The target is a DUF167 domain-containing protein from Sphingomonas.

Target sequence: MNQSNNNGGLPFAADADGVTLAVRVTPRASRTEIVGVRDMTDGRLALAVRVASPPAEGKANAALIDFLADTLGIARSAINLRAGTSARLKLVRVSGDGPALAARLAALVGV

Starting binder: NEEFLTPEEARERRRQLERDMRAIREFLLEMIAAGAVETARPIIEFAKAFARDLGAPEEEQESPFEYLSRILEEAQQ

Modelled complex:
């Protein structure tokens, strides 16, 4: 009967070689910004990002990659969109020092 | 208010889902091969949420990924 209302977790997972994150993108924003963390199915979380881009899907993807590179202080080439190219939910792989990248992402979402 | 799709819309969503599920499966196998098991579970959960977001039938949201979940659990052994 007693139930936890909080599903502890993060919208990203680190390993030695990088971080994989789930992102929910909203295009046509006035500025590109992390809005927070949102629930996916089964209590898993996604990083909610608004992107300041035209409605073209390639533009929104480029805006997301530029934003993540700038925010994490890494090269764009370290960021690969692995799935969801035409969808709002996207699976992103960021190559690098996984624990360090995860710490930066955790600070950005206020954990 | 109903989740009916026209036959053409259903075909387009199925093709889109299949392309992305193939990409997700390939990425999952890459992570397992690299020993990045902690990354693989979020990939499976993303795949389930993604299939649901595209309106896949309930059995297509779960059963294709049970195999991958088993592979992940075995890789953690």

The structures and binding outcomes here are predictions, with no experimental measurements behind them.

## Mutant 1: Positions 49, 50 and 52

Problem: The binder's Ala49 grazes target Met40 and Thr41, Phe50 packs against Gly84, Ala87 and Leu89, and Arg52 against Thr41. What happens with glycine, arginine and glutamine in their respective places?

Solution: The combination is predicted to be strongly deleterious, and no reliable binding arrangement emerges. Glycine may weaken the helix and arginine may suit the nonpolar patch poorly, but neither is isolated. The starting design remains the running best.

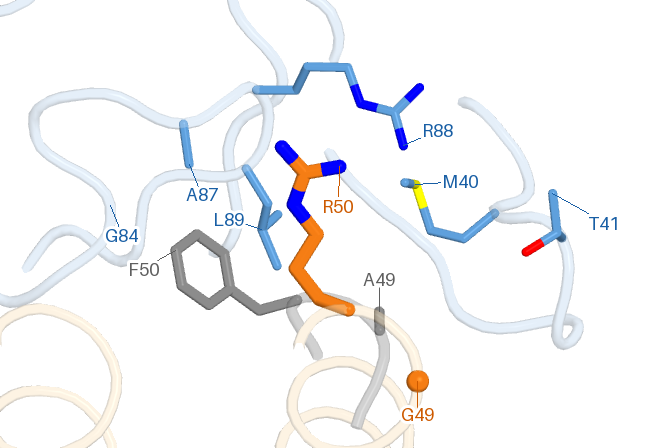
Arginine in place of Phe50 and glycine in place of Ala49, near target Met40, Thr41 and Leu89, with old side chains gray, new ones orange and target residues blue. Here and below, any dashes link polar atoms that lie close in one sampled model; only those that persist from model to model count as bonds in the text.

## Mutant 2: Position 42

Problem: Pro42, in the binder's second helix, rests on target Ala13. How does phenylalanine fare in its place?

Solution: It is predicted to improve binding greatly and joins the running best. The ring spreads across target Pro11, Phe12, Ala13, Thr20, Leu21 and Ala22, probably covering surface that proline cannot reach. Binder Asp53 also gains a salt bridge to target Arg88.

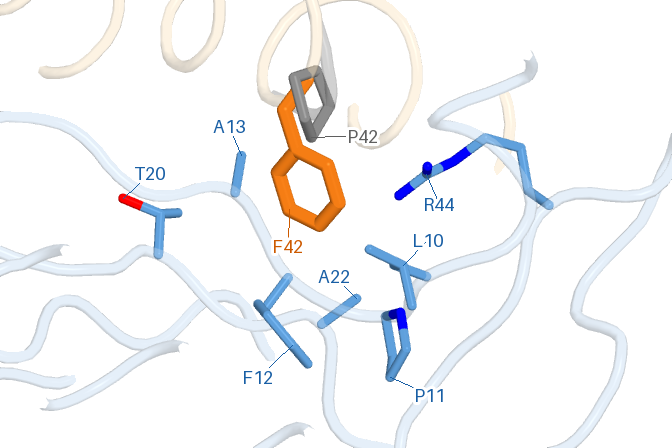
Phenylalanine in place of Pro42, beside target Phe12, Ala13 and Thr20.

## Mutant 3: Positions 23, 42 and 53

Problem: Binder Ala23 brushes target Arg82, Phe42 covers its new patch, and Asp53 pairs with target Arg24 and Arg88. What follows from leucine in place of Ala23 and glutamine in place of both Phe42 and Asp53?

Solution: The set is predicted to be neutral and is not kept. Leu23 stays marginal, and Gln53 trades salt bridges for a hydrogen bond to the target's Met40 backbone. Gln42 retains some packing and hydrogen-bonds to the backbone of target Pro11 and Thr20, so reach may matter more here than aromaticity.

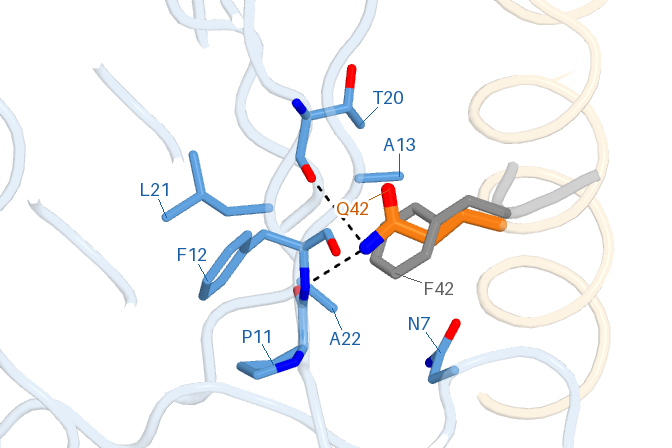
Glutamine in place of Phe42, beside target Pro11 and Thr20.

## Mutant 4: Positions 23, 49 and 52

Problem: Binder Ala23 skims target Arg82, Ala49 meets Met40, and Arg52 meets Thr41. What do leucine, isoleucine and alanine do in their respective places?

Solution: Predicted binding holds level, and the running best stands. Leu23 adds little, Ile49 reaches target Met40 and Arg44, and Ala52 has no lasting contact. Binder Met31 gains packing on target Arg93, and Lys48 a salt bridge to Asp42. Gains and losses may cancel.

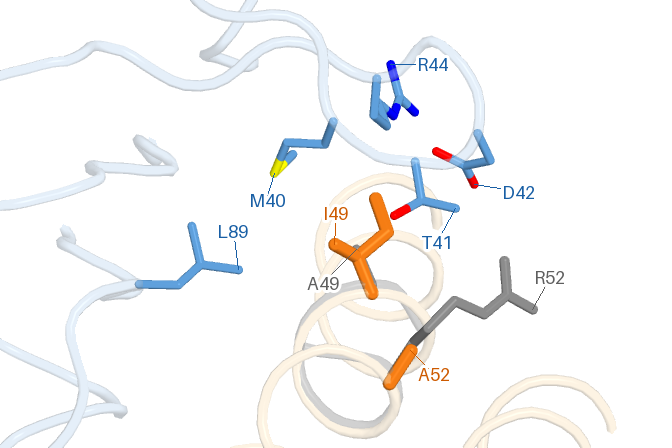
Isoleucine in place of Ala49 and alanine in place of Arg52, near target Met40, Thr41 and Arg44.

## Mutant 5: Position 49

Problem: What does lysine do in place of binder Ala49, which lies against target Met40?

Solution: This mutation is predicted to be neutral and is dropped. Lysine keeps the Met40 contact and hydrogen-bonds to target Thr41, but binder Arg52 loses its packing there, suggesting an even trade.

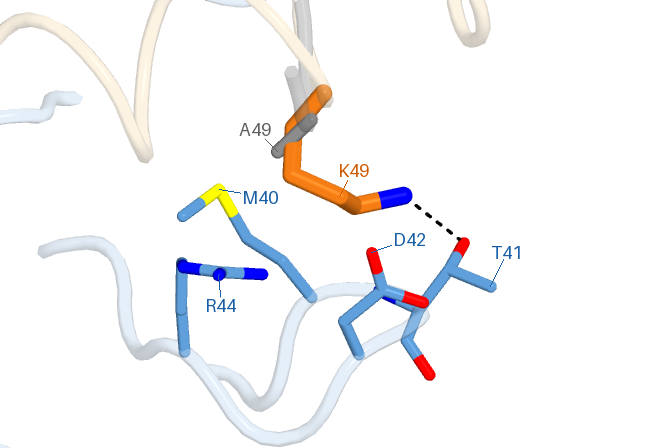
Lysine in place of Ala49, near target Met40 and Thr41.

## Mutant 6: Position 39

Problem: Thr39, early in the binder's second helix, hydrogen-bonds to target Asp15. How does histidine compare?

Solution: Histidine is expected to reduce affinity, so threonine stays. The ring keeps the Asp15 bond and adds packing and hydrogen bonds around target Ala13 and Thr20. These contacts do not explain the loss; perhaps threonine better stabilizes the start of the helix.

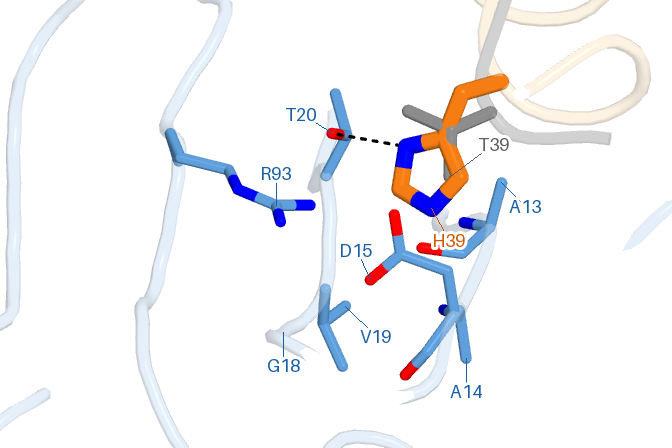
Histidine in place of Thr39, near target Ala13, Asp15 and Thr20.

## Mutant 7: Position 49

Problem: Binder Ala49 touches target Met40. What about tyrosine in its place?

Solution: No real change in affinity is expected, and alanine remains. Tyrosine lies across target Met40, Thr41, Asp42 and Arg44, possibly offsetting the loss of binder Arg52's packing on Thr41 and Asp53's salt bridge to Arg88.

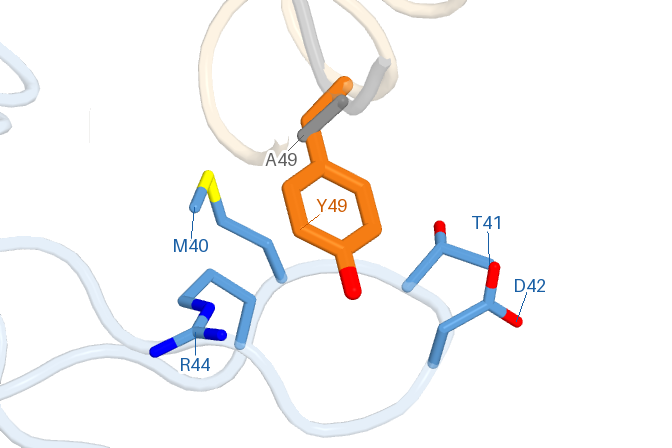
Tyrosine in place of Ala49, beside target Met40, Asp42 and Arg44.

## Mutant 8: Position 52

Problem: Binder Arg52 leans on target Thr41. What is the effect of leucine in its place?

Solution: The swap is predicted to be neutral, leaving the running best unchanged. Leucine packs against target Thr41 and Asp42, so a positive charge seems unnecessary here.

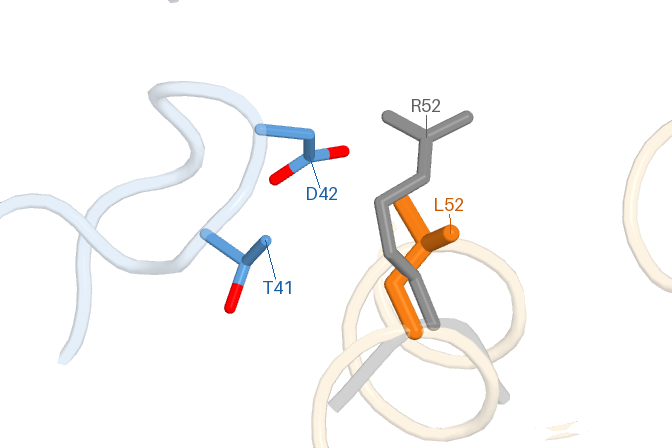
Leucine in place of Arg52, near target Thr41 and Asp42.

## Mutant 9: Positions 23, 45 and 50

Problem: Binder Ala23 grazes target Arg82, Glu45 rests on Arg44, and Phe50 on Gly84, Ala87 and Leu89. What results from glutamine, glycine and leucine in their respective places?

Solution: Together they are predicted to boost binding, and all three enter the running best. Each touches the target only lightly, but binder Gln16 gains packing on target Ser86, Met31 on Arg93, and Phe42 on Leu91. The helices may settle more closely, though no single mutation can be credited.

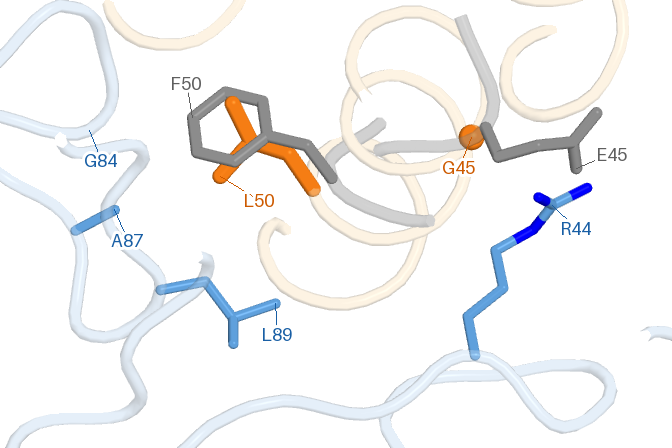
Leucine in place of Phe50 and glycine in place of Glu45, near target Arg44, Ala87 and Leu89.

## Mutant 10: Position 27

Problem: Phe27, in the binder's first helix, packs against target Thr20, Arg82, Leu91 and Arg93. How does glutamate fare in its place?

Solution: Glutamate is predicted to impair binding severely and is discarded. It forms a salt bridge with Arg82 but leaves the rest of the patch, while binder Glu30 loses its own bridge to Arg82 and Phe42 its contact with Leu91. Charge apparently cannot replace the ring's broad packing.

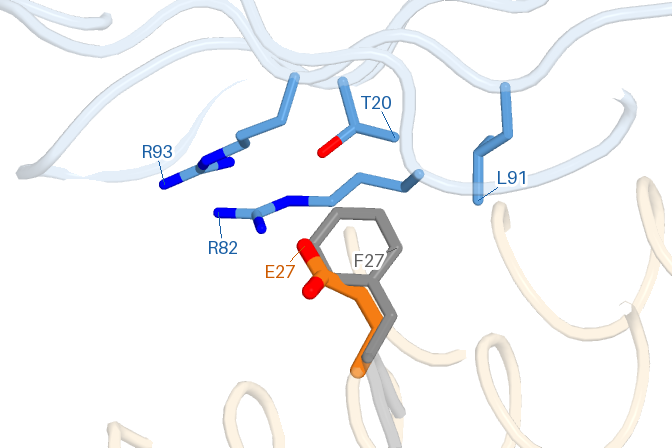
Glutamate in place of Phe27, near target Thr20, Arg82, Leu91 and Arg93.

## Mutant 11: Position 23

Problem: Binder Gln23 skims the target from Arg82 to Thr85. What does aspartate do in its place?

Solution: Predicted affinity is essentially unchanged, so glutamine stays. Aspartate merely brushes Arg82, suggesting that this position contributes little.

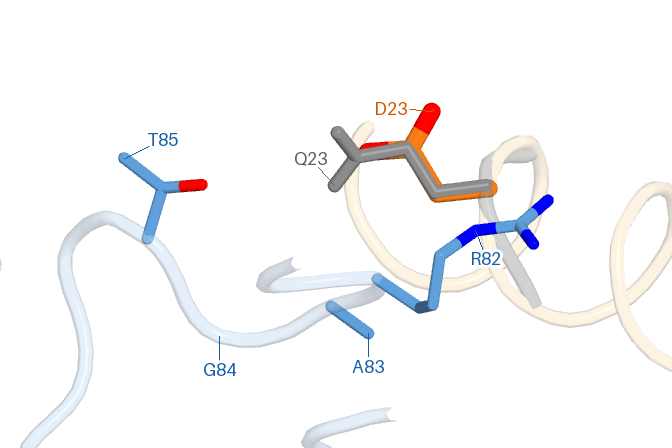
Aspartate in place of Gln23, near target Arg82 and Thr85.

## Mutant 12: Positions 27, 43 and 49

Problem: Binder Phe27 covers the patch around target Leu91, Ile43 also meets Leu91, and Ala49 meets Met40. What happens with glutamine, alanine and glycine in their respective places?

Solution: The trio is predicted to diminish binding sharply and is not adopted. Gln27 holds only target Arg82, Ala43 scarcely reaches Leu91, and Gly49 leaves Met40. Lost nonpolar packing is the likely cause, although each mutation's share is unknown.

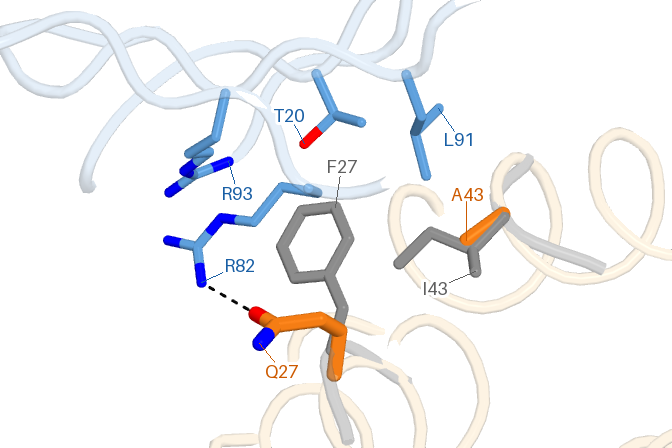
Glutamine in place of Phe27 and alanine in place of Ile43, near target Arg82 and Leu91.

## Mutant 13: Position 52

Problem: Binder Arg52 now hydrogen-bonds to target Thr41. What about alanine in its place?

Solution: Alanine is predicted to be neutral, and the running best stands. It still packs against Thr41, so the hydrogen bond appears dispensable.

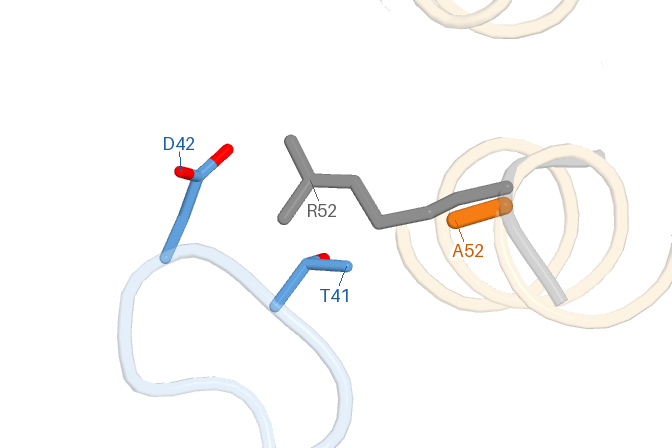
Alanine in place of Arg52, near target Thr41 and Asp42.

## Mutant 14: Position 27

Problem: How does tyrosine fare in place of binder Phe27, against target Thr20, Arg82, Leu91 and Arg93?

Solution: Affinity is expected to stay about the same, and phenylalanine is retained. Tyrosine preserves the packing and adds a hydrogen bond to Thr20, which may only repay the cost of taking its hydroxyl out of water.

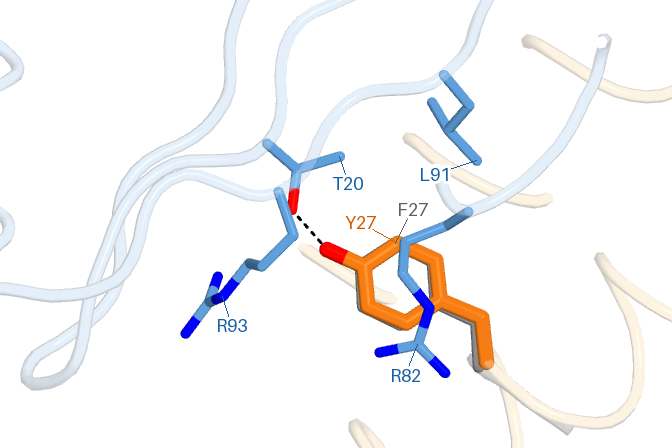
Tyrosine in place of Phe27, beside target Thr20, Arg82, Leu91 and Arg93.

## Mutant 15: Position 27

Problem: What does leucine do in place of binder Phe27, on the same patch around target Leu91?

Solution: Leucine is predicted to be deleterious and is left behind. It reaches only target Arg82, and binder Phe42 loses Leu91. Being nonpolar seems insufficient without a ring's size and flat face.

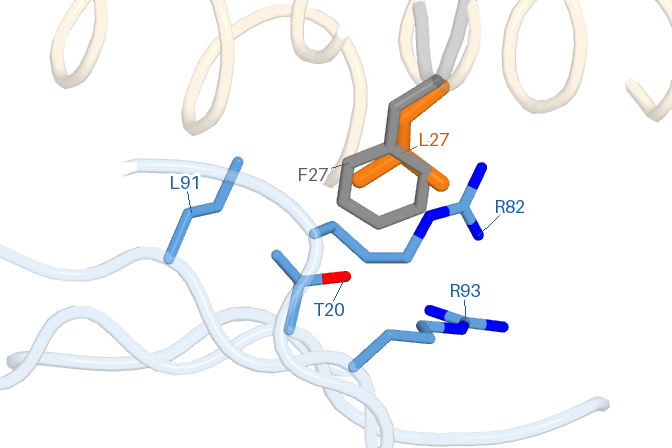
Leucine in place of Phe27, near target Arg82 and Leu91.

## Mutant 16: Position 16

Problem: Binder Gln16 packs against target Ser86 and hydrogen-bonds to its backbone. What follows from alanine in its place?

Solution: The predicted effect is neutral, and the running best keeps glutamine. Alanine makes no lasting contact, so this loop interaction is probably worth little.

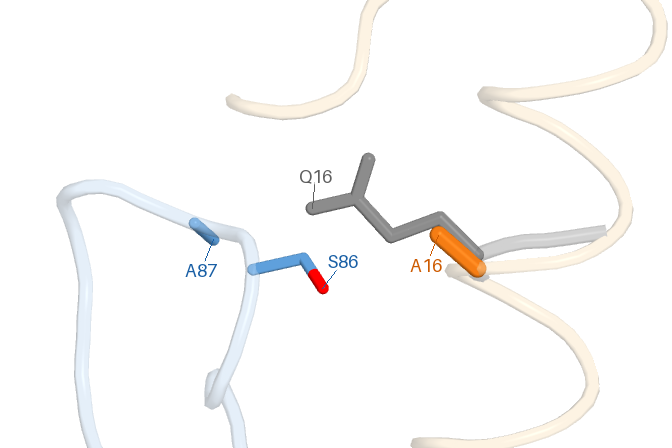
Alanine in place of Gln16, near target Ser86 and Ala87.

## Mutant 17: Positions 23, 27 and 31

Problem: Binder Gln23 skims target Arg82 through Thr85, Phe27 covers the Leu91 patch, and Met31 rests on Arg93. How do glutamate, leucine and glutamine fare in their respective places?

Solution: This mutant is expected to reduce affinity and is set aside. Glu23 forms a salt bridge with target Arg82, but Leu27 touches only that arginine and Gln31 just grazes Asp15 and Arg93. Leu27 alone gives a similar result, so losing the ring probably explains it.

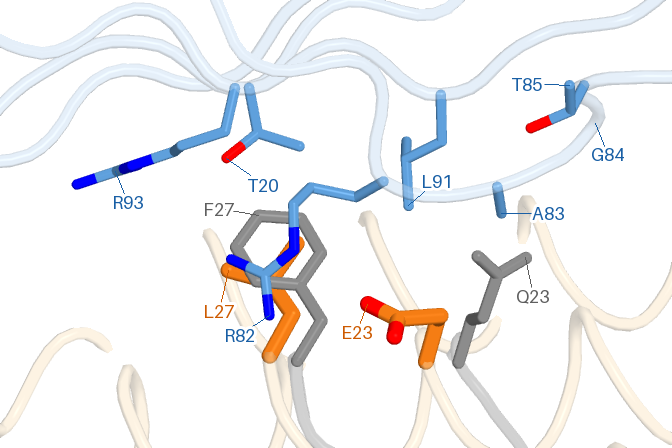
Leucine in place of Phe27 and glutamate in place of Gln23, near target Arg82, Leu91 and Arg93.

## Mutant 18: Position 64

Problem: Pro64, in the binder's third helix, has no lasting target contact. What does isoleucine do in its place?

Solution: Isoleucine is expected to enhance affinity and joins the running best. It too stays clear of the target, though binder Phe46 gains packing on target Met40. The effect is presumably indirect, perhaps through a steadier binder fold.

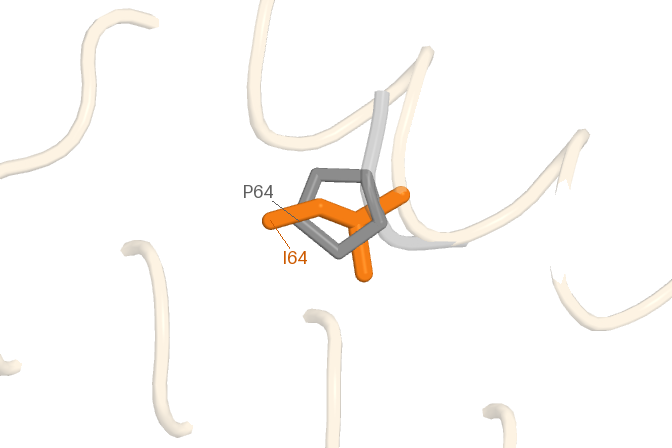
Isoleucine in place of Pro64, with no target residue close enough to be drawn.

## What the target wants

Mutant 18 is the best overall, carrying Gln23, Phe42, Gly45, Leu50 and Ile64. It is predicted to bind far better than the start, with a confidently modelled interface.

Final binder: NEEFLTPEEARERRRQLERDMRQIREFLLEMIAAGAVETARFIIGFAKALARDLGAPEEEQESIFEYLSRILEEAQQ

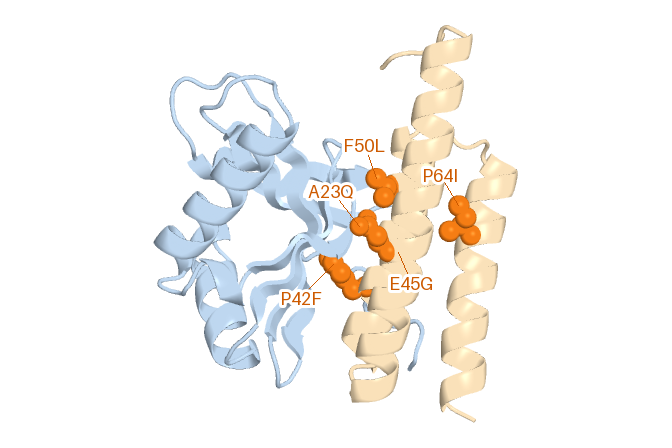
The final complex, with the target pale blue, the binder pale orange and side chains that differ from the start as orange spheres.

The predictions favor broad packing across the target's strands. Binder position 27 calls for phenylalanine or tyrosine against target Thr20, Arg82, Leu91 and Arg93. Position 42 favors a side chain that reaches target Phe12 and Thr20: phenylalanine does, as does glutamine in a combined mutant. Binder Ile43 and Phe46 complete the packing around target Leu91, though neither is varied alone. At the edges, the predictions favor threonine over histidine at binder position 39 and, away from the interface, isoleucine over proline at 64.

Binder positions 16, 23, 49 and 52 tolerate varied side chains, and extra contacts there bring no clear predicted gain. The main thing to avoid is trading the ring at 27 for a smaller or charged side chain. Glycine at 49 and arginine at 50 also warrant caution, though both appear only alongside other mutations.